# Substitutions in a nanobody against a DUF503 domain-containing protein

The target is a DUF503 domain-containing protein from the Terrabacteria group, and the sequence may cover just one domain.

Target sequence: MPAFVGLLTIDLQIPGASTLKQKRSAVKSLRERLVRQFSASVAETDQLDDPRRATLAVACVSGDKKHVEKVLANIEAAACRDRDVIVEGAFAEIL

Starting nanobody: QVQLQESGGGLVQAGGSLRLSCAASGRTISTYTMGWFRQAPGKEREFVTAILPPDDITNYADSVKGRFTISRDNAKNTAYLQMNSLKPEDTAVYYCAGRELDFGRTPEPWPYWGQGTQVTVSS

In silico complex, binder last:
């Protein structure tokens, strides 16, 4: 069966953060929740020195392309429900 | 491709309300994430809100939360921004934006944009 890899990029604002430490706490909490809930690989990949912004990269794999698409959509929705971040944009690719 | 056209901007007194519309053509928007951005003179364009299909989950910038509401009417192929309790700092050109849920070839967060509509809030 073929393997499909999905990559989702999420642009975040962290309005409650005024220091890098506060931002990293909010981002770490979200990242860990996404990893746990979706069994996805998640990393902060841009905006590392901005205390109010973050970019997350999220990857998942499945033998079913529709499943990858559904999981990535659900991950974006979960990020949108997080109380500490604002999702300002997202896009996804199937590799 | 989808074409987006905003309408409903204008001059309004502080405390007032406006409703912006974003009419889409070329494609139906039922599977699109629709969003609103704004840009004040001399400032960078900023995120205002988005509505995500299919559950229509909404996401708002802190500065507008509780005052602005995004919605969509798939039958009219139109997204809306209801703006209440307007403040002078809400003065900006407002842009409608869209992206497909479909994982296509355009690796950017918002590939589709309208031309903008001016909102001016007087004190």
């Amino acid at each position: 069966m073929p393997a499909f890899v999905g990559l989702l990029t999420i642009d975040l604002q962290i309005p409650g953060a005024s220091t890098l430490k506060q931002k990293r706490s909010a981002v770490k909490s979200l990242r860990e929740r996404l990893v746990r809930q979706f069994s996805a690989s998640v990393a902060e990949t841009d905006q590392l020195d901005d205390p109010r912004r973050a970019t997350l990269a999220v990857a998942c794999v499945s033998g079913d392309k529709k499943h990858v698409e559904k999981v990535l959509a659900n991950i974006e929705a979960a990020a949108c429900r997080d109380r500490d971040v604002i999702v300002e944009g997202a896009f996804a690719e199937i590799l | 491709q989808v074409q987006l056209q905003e309408s409903g901007g204008g001059l309004v007194q502080a405390g007032g309300s406006l409703r912006l519309s974003c009419a889409a053509s070329g494609r139906t928007i039922s599977t699109y994430t629709m969003g609103w951005f704004r840009q004040a003179p001399g400032k960078e364009r900023e995120f205002v809100t988005a509505i995500l299909p299919p559950d229509d989950i909404t996401n708002y910038a802190d500065s507008v939360k509780g005052r602005f509401t995004i919605s969509r009417d798939n039958a009219k192929n139109t997204a809306y921004l209801q703006m209440n309790s307007l403040k002078p700092e809400d003065t900006a050109v407002y842009y409608c934006a869209g992206r497909e849920l479909d994982f296509g070839r355009t690796p950017e967060p918002w590939p589709y944009w309208g031309q903008g509509t001016q909102v001016t809030v007087s004190s």

Residues are numbered sequentially along each chain, without an antibody numbering scheme. All structures and effects on binding come from computational prediction, and none is measured.

The starting design lies across a target helix and the strand residues beside it. In the binder's CDR2, Leu52 rests on target Glu76 and Cys80, Ile57 meets Ala77 and Arg81, and Asn59 hydrogen-bonds to the Val87 backbone. In CDR3, Arg99 forms a salt bridge with target Glu76, Phe103 sits between helix and strand, Pro107 and Pro109 lie against Phe91, and Trp110 hydrogen-bonds to the Glu88 backbone. From the framework, Phe47 covers target Ile86 and Glu88, while Asp62 reaches Pro15.

## Design 1: F103Y

Predicted affinity following F103Y is about unchanged. Like phenylalanine, the binder's Tyr103 lies against target Glu69, Leu72, Ala92 and Ile94. The ring seems to do the work, with the added hydroxyl tolerated but bringing no evident gain. The starting design remains the best so far.

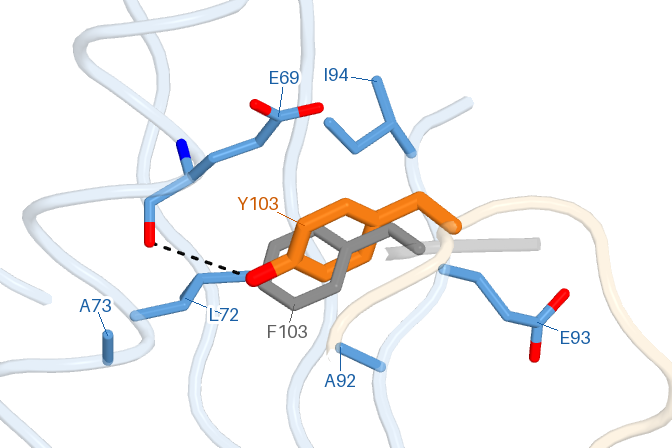
F103Y near target Glu69, Leu72, Ala92 and Ile94, with the old side chain in gray, the new one in orange and target residues in blue. Only one of the repeated predictions is pictured each time, with dashes for its possible hydrogen bonds; the text follows the consensus of the predictions, so the two can differ.

## Design 2: L52I

According to the prediction, L52I makes the binder far worse at holding the target. Binder Leu52 fits against Glu76 and Cys80 on the target helix, but with isoleucine no reliable complex emerges. The two side chains are equally large and similarly hydrophobic, so shape is the likely issue: isoleucine branches closer to the backbone. Leu52 stays.

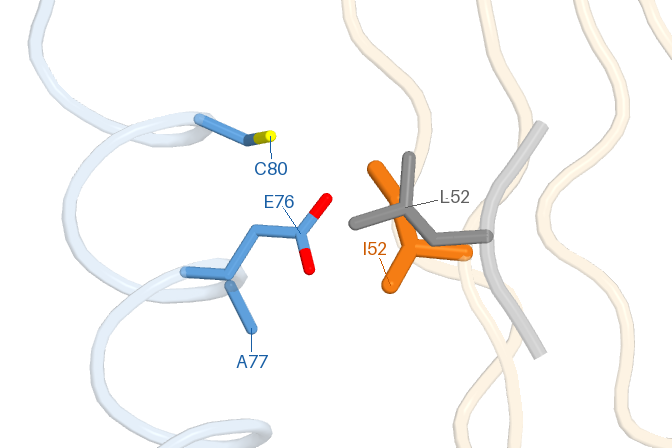
L52I beside target Glu76, Ala77 and Cys80.

## Design 3: N59G + R99N + P107L

For N59G + R99N + P107L, the computed call is much weaker binding, and the binder has no dependable placement. Glycine removes the side chain that hydrogen-bonds to target Val87. Asparagine is too short and neutral to reproduce Arg99's salt bridge with target Glu76, and leucine replaces a rigid proline next to target Phe91. Any of these could contribute, and none is kept.

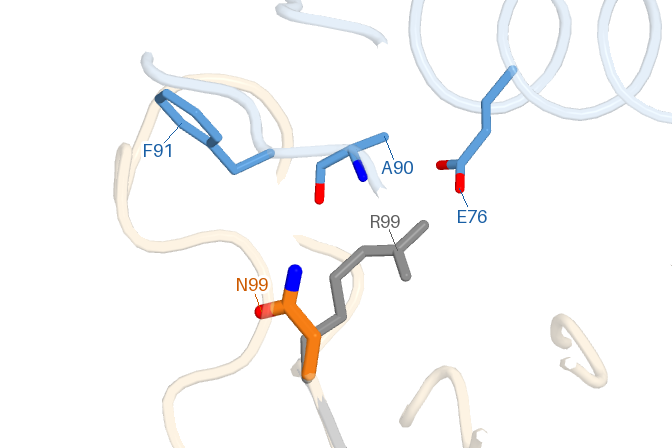
R99N laid onto the earlier design's pose, with target Glu76, Ala90 and Phe91.

## Design 4: N59E + P107V + P109Y

The N59E + P107V + P109Y variant is expected to bind far worse, with its position on the target uncertain. Glutamate puts a negative charge where Asn59 bonds to the target's Val87 backbone. Both prolines facing target Phe91 also go, which may loosen CDR3. The effects cannot be separated, and the set is dropped.

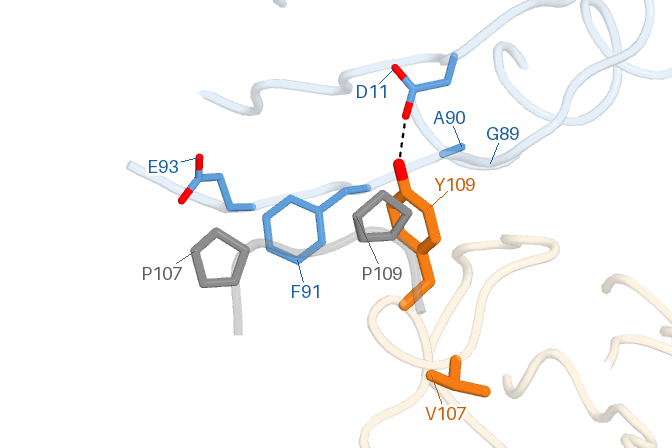
P109Y and P107V near target Asp11, Gly89, Ala90, Phe91 and Glu93.

## Design 5: F103M + P107S

In silico, F103M + P107S should lower affinity sharply, and no convincing binding mode is found. Methionine is hydrophobic but lacks the flat ring that spans target Leu72, Ala92 and Ile94. Serine gives up proline's rigidity and its nonpolar surface against target Phe91. Either may be responsible, so the starting design stands.

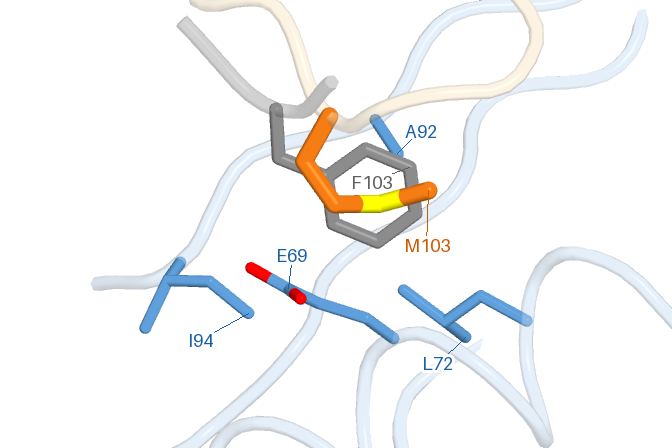
F103M among target Glu69, Leu72, Ala92 and Ile94.

## Design 6: D55T + F103K

Predicted binding after D55T + F103K is greatly reduced, leaving no trustworthy pose. Binder Asp55 only grazes target Arg81, though threonine would remove any charge attraction between them. Lys103 could in principle pair with target Glu69, but it also brings a charge to a largely nonpolar patch. Neither is tested alone or carried forward.

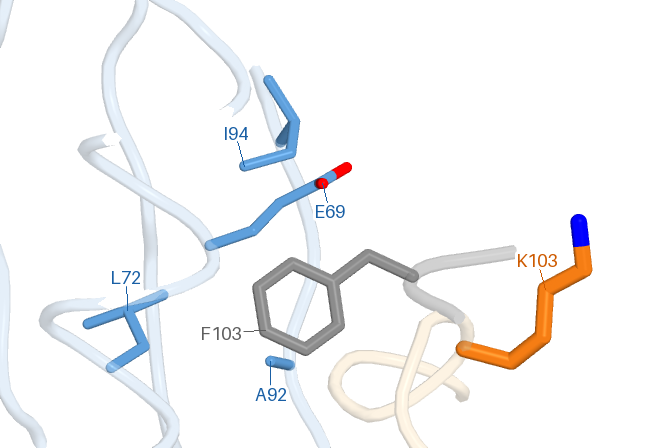
F103K laid onto the earlier design's pose, with target Glu69, Leu72, Ala92 and Ile94.

## Design 7: R99K + G104K + E108I

Modelled affinity following R99K + G104K + E108I turns out far lower, and the complex is poorly defined. Lysine keeps Arg99's charge but lacks its branched guanidinium group, which may be needed to engage target Glu76 and the Ala90 backbone together. Binder Gly104 and Glu108 only brush target Ala92 and Phe91, respectively, yet replacing them could reshape CDR3. The cause is unresolved, and all are discarded.

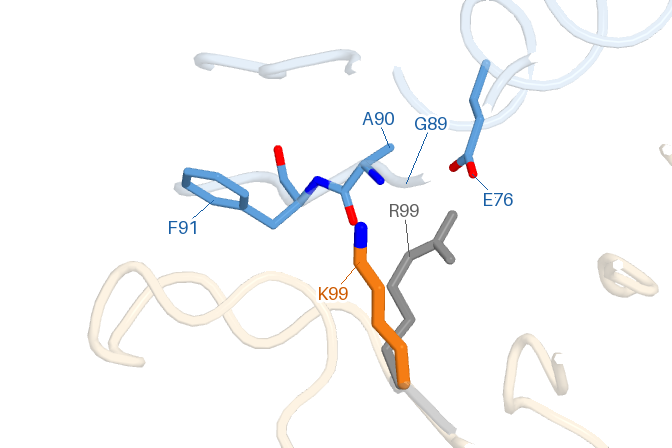
R99K laid onto the earlier design's pose, with target Glu76, Gly89, Ala90 and Phe91.

## Design 8: I57V + N59S + E108D

The prediction has I57V + N59S + E108D holding the target better. Each substitution shortens a binder side chain. Val57 still meets target Ala77 and Arg81. Ser59 keeps the hydrogen bond to the Val87 backbone while giving up asparagine's packing against Cys80 and Val87. Asp108, like glutamate, only skims target Phe91.

No new contact at these positions explains the gain. Smaller residues may let the surfaces settle together more easily, but the credit belongs to the set, which becomes the best design so far.

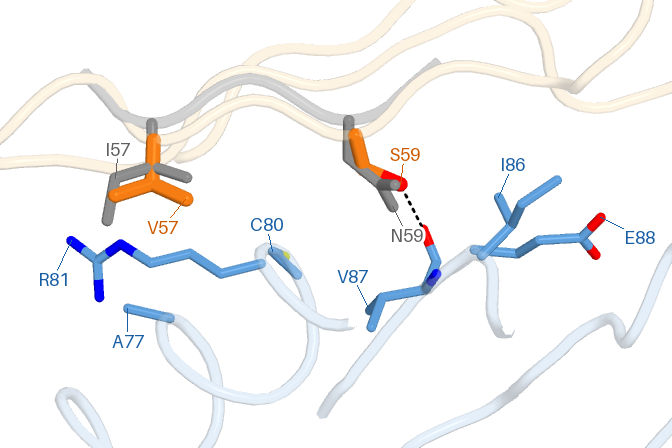
N59S and I57V near target Ala77, Cys80, Arg81 and Val87.

## Design 9: L101I

For L101I, the computed call is weaker binding than the best design so far. Binder Leu101 lightly touches target Ala73, Glu76 and Ala92, whereas isoleucine makes no persistent contact. Such faint contacts are a thin explanation, and branching near the backbone may instead disturb CDR3. The substitution is dropped.

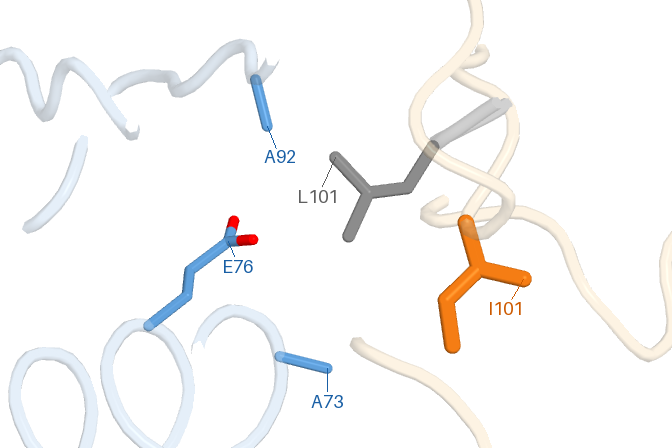
L101I near target Ala73, Glu76 and Ala92.

## Design 10: P109F

The P109F variant is expected to bind much worse. In the best design so far, binder Pro109 lies against target Gly89 and Ala90, small residues that let it approach the strand closely. With phenylalanine, the binder cannot be placed reliably. Losing proline's compact shape or its restraint on the loop may be the reason. Pro109 stays.

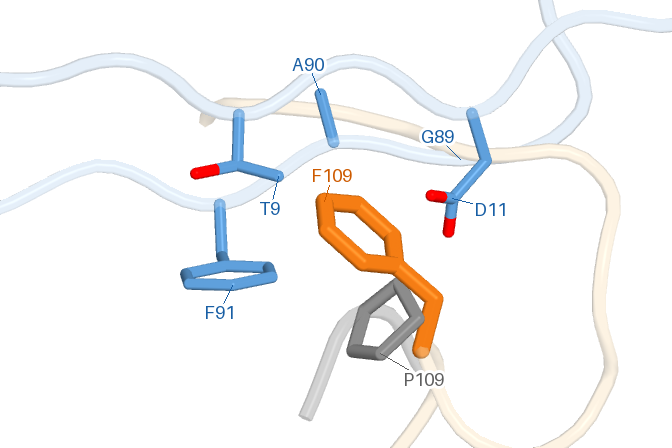
P109F laid onto the earlier design's pose, with target Thr9, Asp11, Gly89, Ala90 and Phe91.

## Design 11: R99N

In silico, R99N alone should lower affinity greatly, and no credible complex remains. Binder Arg99 links the target's helix and strand, pairing with Glu76 while hydrogen-bonding to the Ala90 backbone. Asparagine has neither the reach nor the charge for that role. This could account for design 3 as well, without clearing the other substitutions there. Arginine is retained.

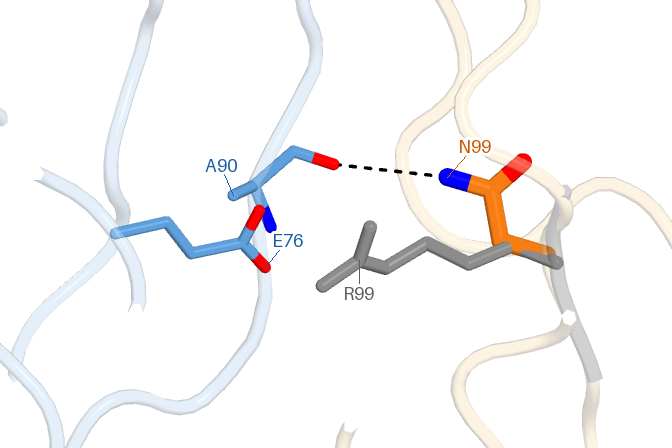
R99N with target Glu76 and Ala90.

## Design 12: F103G

Predicted binding after F103G is reduced. Without its ring, the binder loses contact here with target Glu69, Leu72 and Ile94, keeping only a faint touch on Ala92. Leaving this patch uncovered probably explains the cost. The complex still holds a pose, so the ring appears helpful without being indispensable. Phe103 stays.

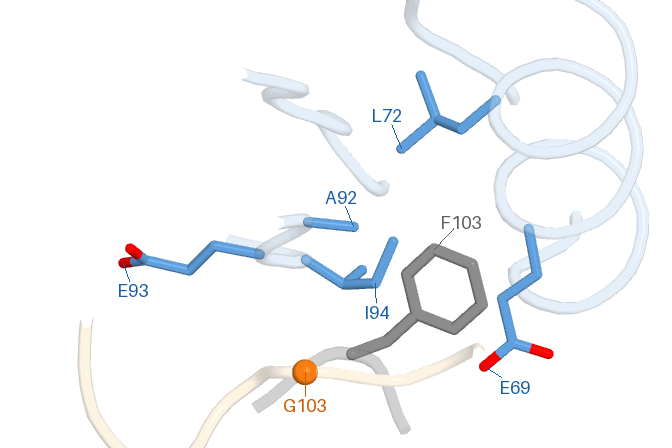
F103G near target Glu69, Leu72, Ala92 and Ile94.

## Design 13: L101P + P109W

Computed affinity following L101P + P109W turns out lower. Binder Pro101 loses leucine's light contacts. Trp109 keeps target Gly89 and Ala90 and spreads onto Thr9, Ile10, Asp11 and Phe91, but the wider footprint brings no net benefit in this pair. Since tryptophan finds room here, bulk alone is unlikely to explain P109F. Neither substitution is kept.

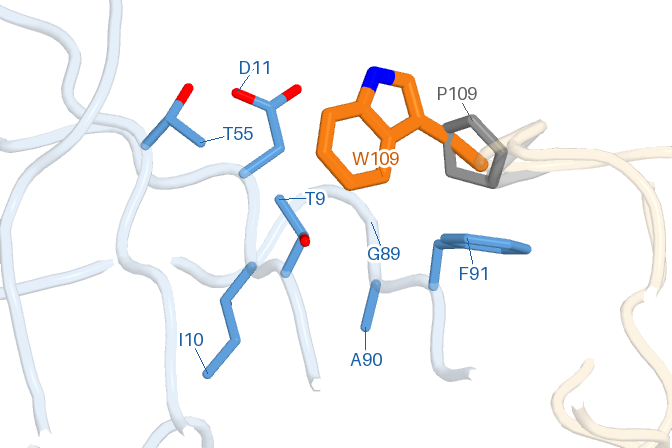
P109W near target Thr9, Ile10, Asp11, Gly89, Ala90 and Phe91.

## Design 14: L52Y + V57Y + D108G

According to the prediction, L52Y + V57Y + D108G leaves the binder far worse at holding the target, with no settled orientation. Large rings replace the aliphatic side chains facing target Glu76, Ala77, Cys80 and Arg81, and may crowd that helix. Glycine could also loosen CDR3 near target Phe91. The set is dropped with the blame unassigned.

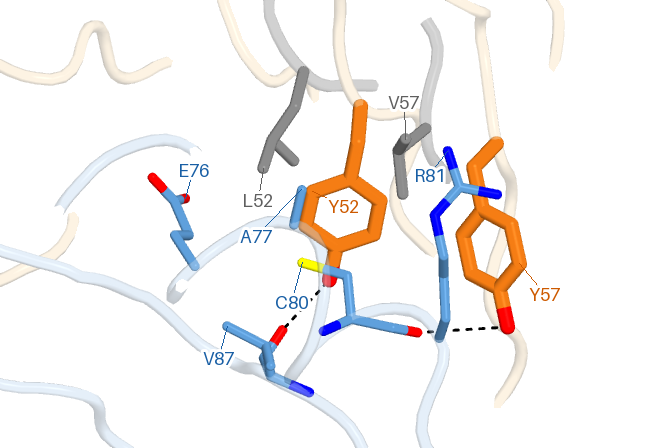
L52Y and V57Y near target Glu76, Ala77, Cys80 and Arg81.

## Design 15: V57I + G104A

For V57I + G104A, the computed call is much weaker binding, and the pose becomes unreliable. Isoleucine already fits beside target Ala77 and Arg81 in the starting design, so suspicion falls more on Ala104. Binder Gly104 sits just within reach of target Ala92 and Glu93, and may allow a turn or close approach that a methyl group hinders. That inference is untested, and neither substitution is kept.

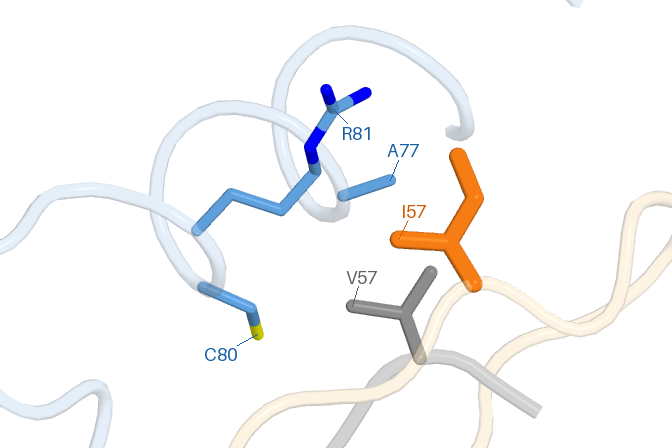
V57I beside target Ala77, Cys80 and Arg81.

## Design 16: P107R

The P107R variant is expected to bind better. Binder Arg107 preserves proline's contact with target Phe91 and extends to Glu93, forming a salt bridge. Its long chain suits the aromatic surface, and its charged tip probably supplies the gain. Leucine, valine and serine, tried here only in combinations, could not make that charge pair. This becomes the best design so far.

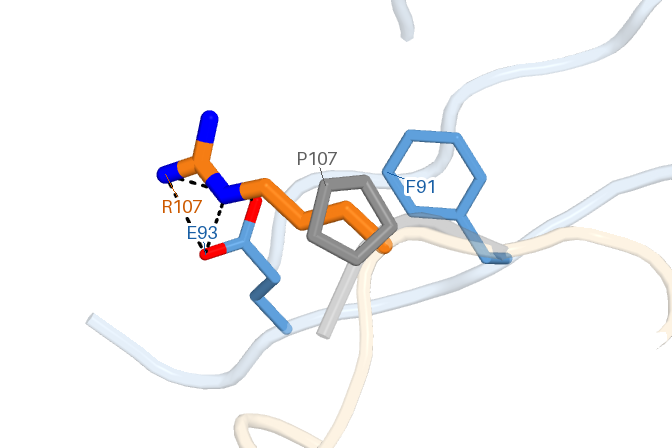
P107R with target Phe91 and Glu93.

## Design 17: R99S + F103R + T106Y

In silico, R99S + F103R + T106Y should weaken binding severely, and no dependable arrangement appears. Serine cannot replace Arg99's salt bridge to target Glu76, which, judging by R99N, may be enough to explain the result. Arg103 also puts a charge beside target Leu72 and Ile94, and Tyr106 adds bulk where threonine just reaches target Phe91 and Ala92. None is carried forward.

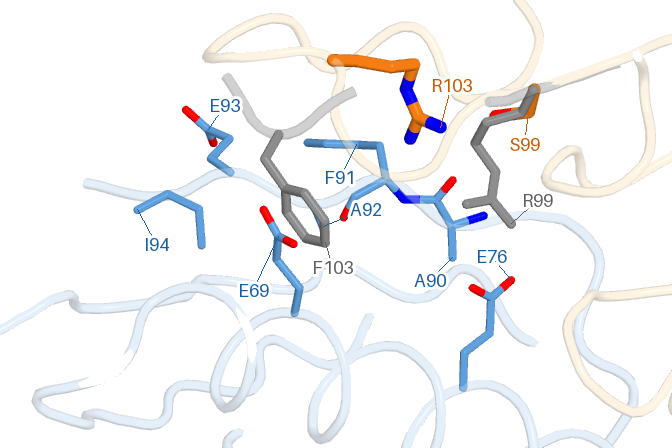
F103R and R99S laid onto the earlier design's pose, with target Glu69, Glu76, Ala90, Ala92 and Ile94.

## Design 18: D56G + L101N

Predicted binding after D56G + L101N is improved, and both are kept. Binder position 56 has no lasting target contact before or after, and Asn101 gives up leucine's contact with target Ala92. Elsewhere, Arg99 gains contact with target Phe91, while Arg107 packs less against Glu93 but keeps the salt bridge.

The contacts do not readily explain the gain. Loop shape may matter, as may removing a negative charge from a binder facing several glutamates. Isoleucine, proline and asparagine at 101 all lose target contact, so that loss alone does not decide the outcome.

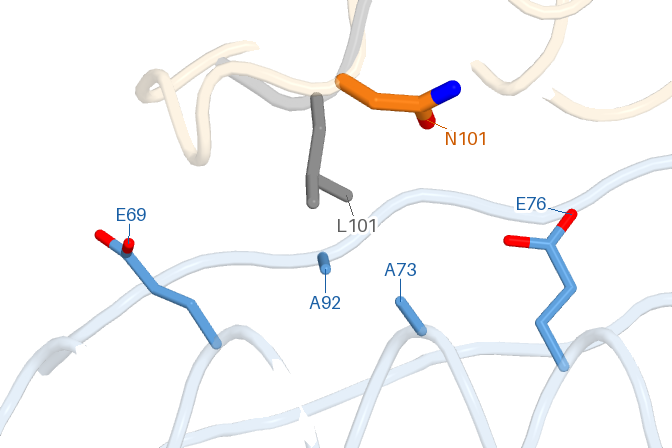
L101N near target Glu69, Ala73, Glu76 and Ala92.

## The overall best design

Design 18 is the best overall, carrying D56G + I57V + N59S + L101N + P107R + E108D. It is predicted to bind far better than the starting nanobody, and its interface is modelled with confidence.

Final sequence: QVQLQESGGGLVQAGGSLRLSCAASGRTISTYTMGWFRQAPGKEREFVTAILPPDGVTSYADSVKGRFTISRDNAKNTAYLQMNSLKPEDTAVYYCAGRENDFGRTRDPWPYWGQGTQVTVSS

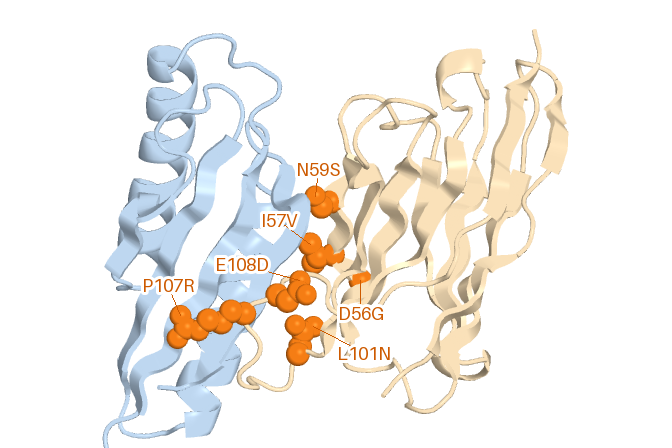
The final complex, with the target in pale blue, the binder in pale orange and side chains that differ from the start as orange spheres.

## What this target wants from a binder

The predictions favor arginines placed against the target's glutamates. Binder Arg99 joins Glu76 to the Ala90 backbone, and every design replacing it fares far worse. Arg107 lies along Phe91 and pairs with Glu93.

They also favor nonpolar side chains of particular shapes: phenylalanine or tyrosine at binder position 103 over target Leu72, Ala92 and Ile94, leucine at 52 against Glu76 and Cys80, and proline at 109 against Gly89 through Phe91. Compact Val57 and Ser59 suit the helix surface and the Val87 backbone, although they are supported only together with Asp108, just as Gly56 and Asn101 are supported only as a pair. Binder Phe47, Asp62 and Trp110 complete the interface but are never varied.

The predictions disfavor isoleucine at 52 or 101, asparagine at 99, glycine at 103 and phenylalanine at 109. On the weaker evidence of combinations, they also argue against a positive charge at 103, tyrosines at 52 and 57, and replacing Gly104.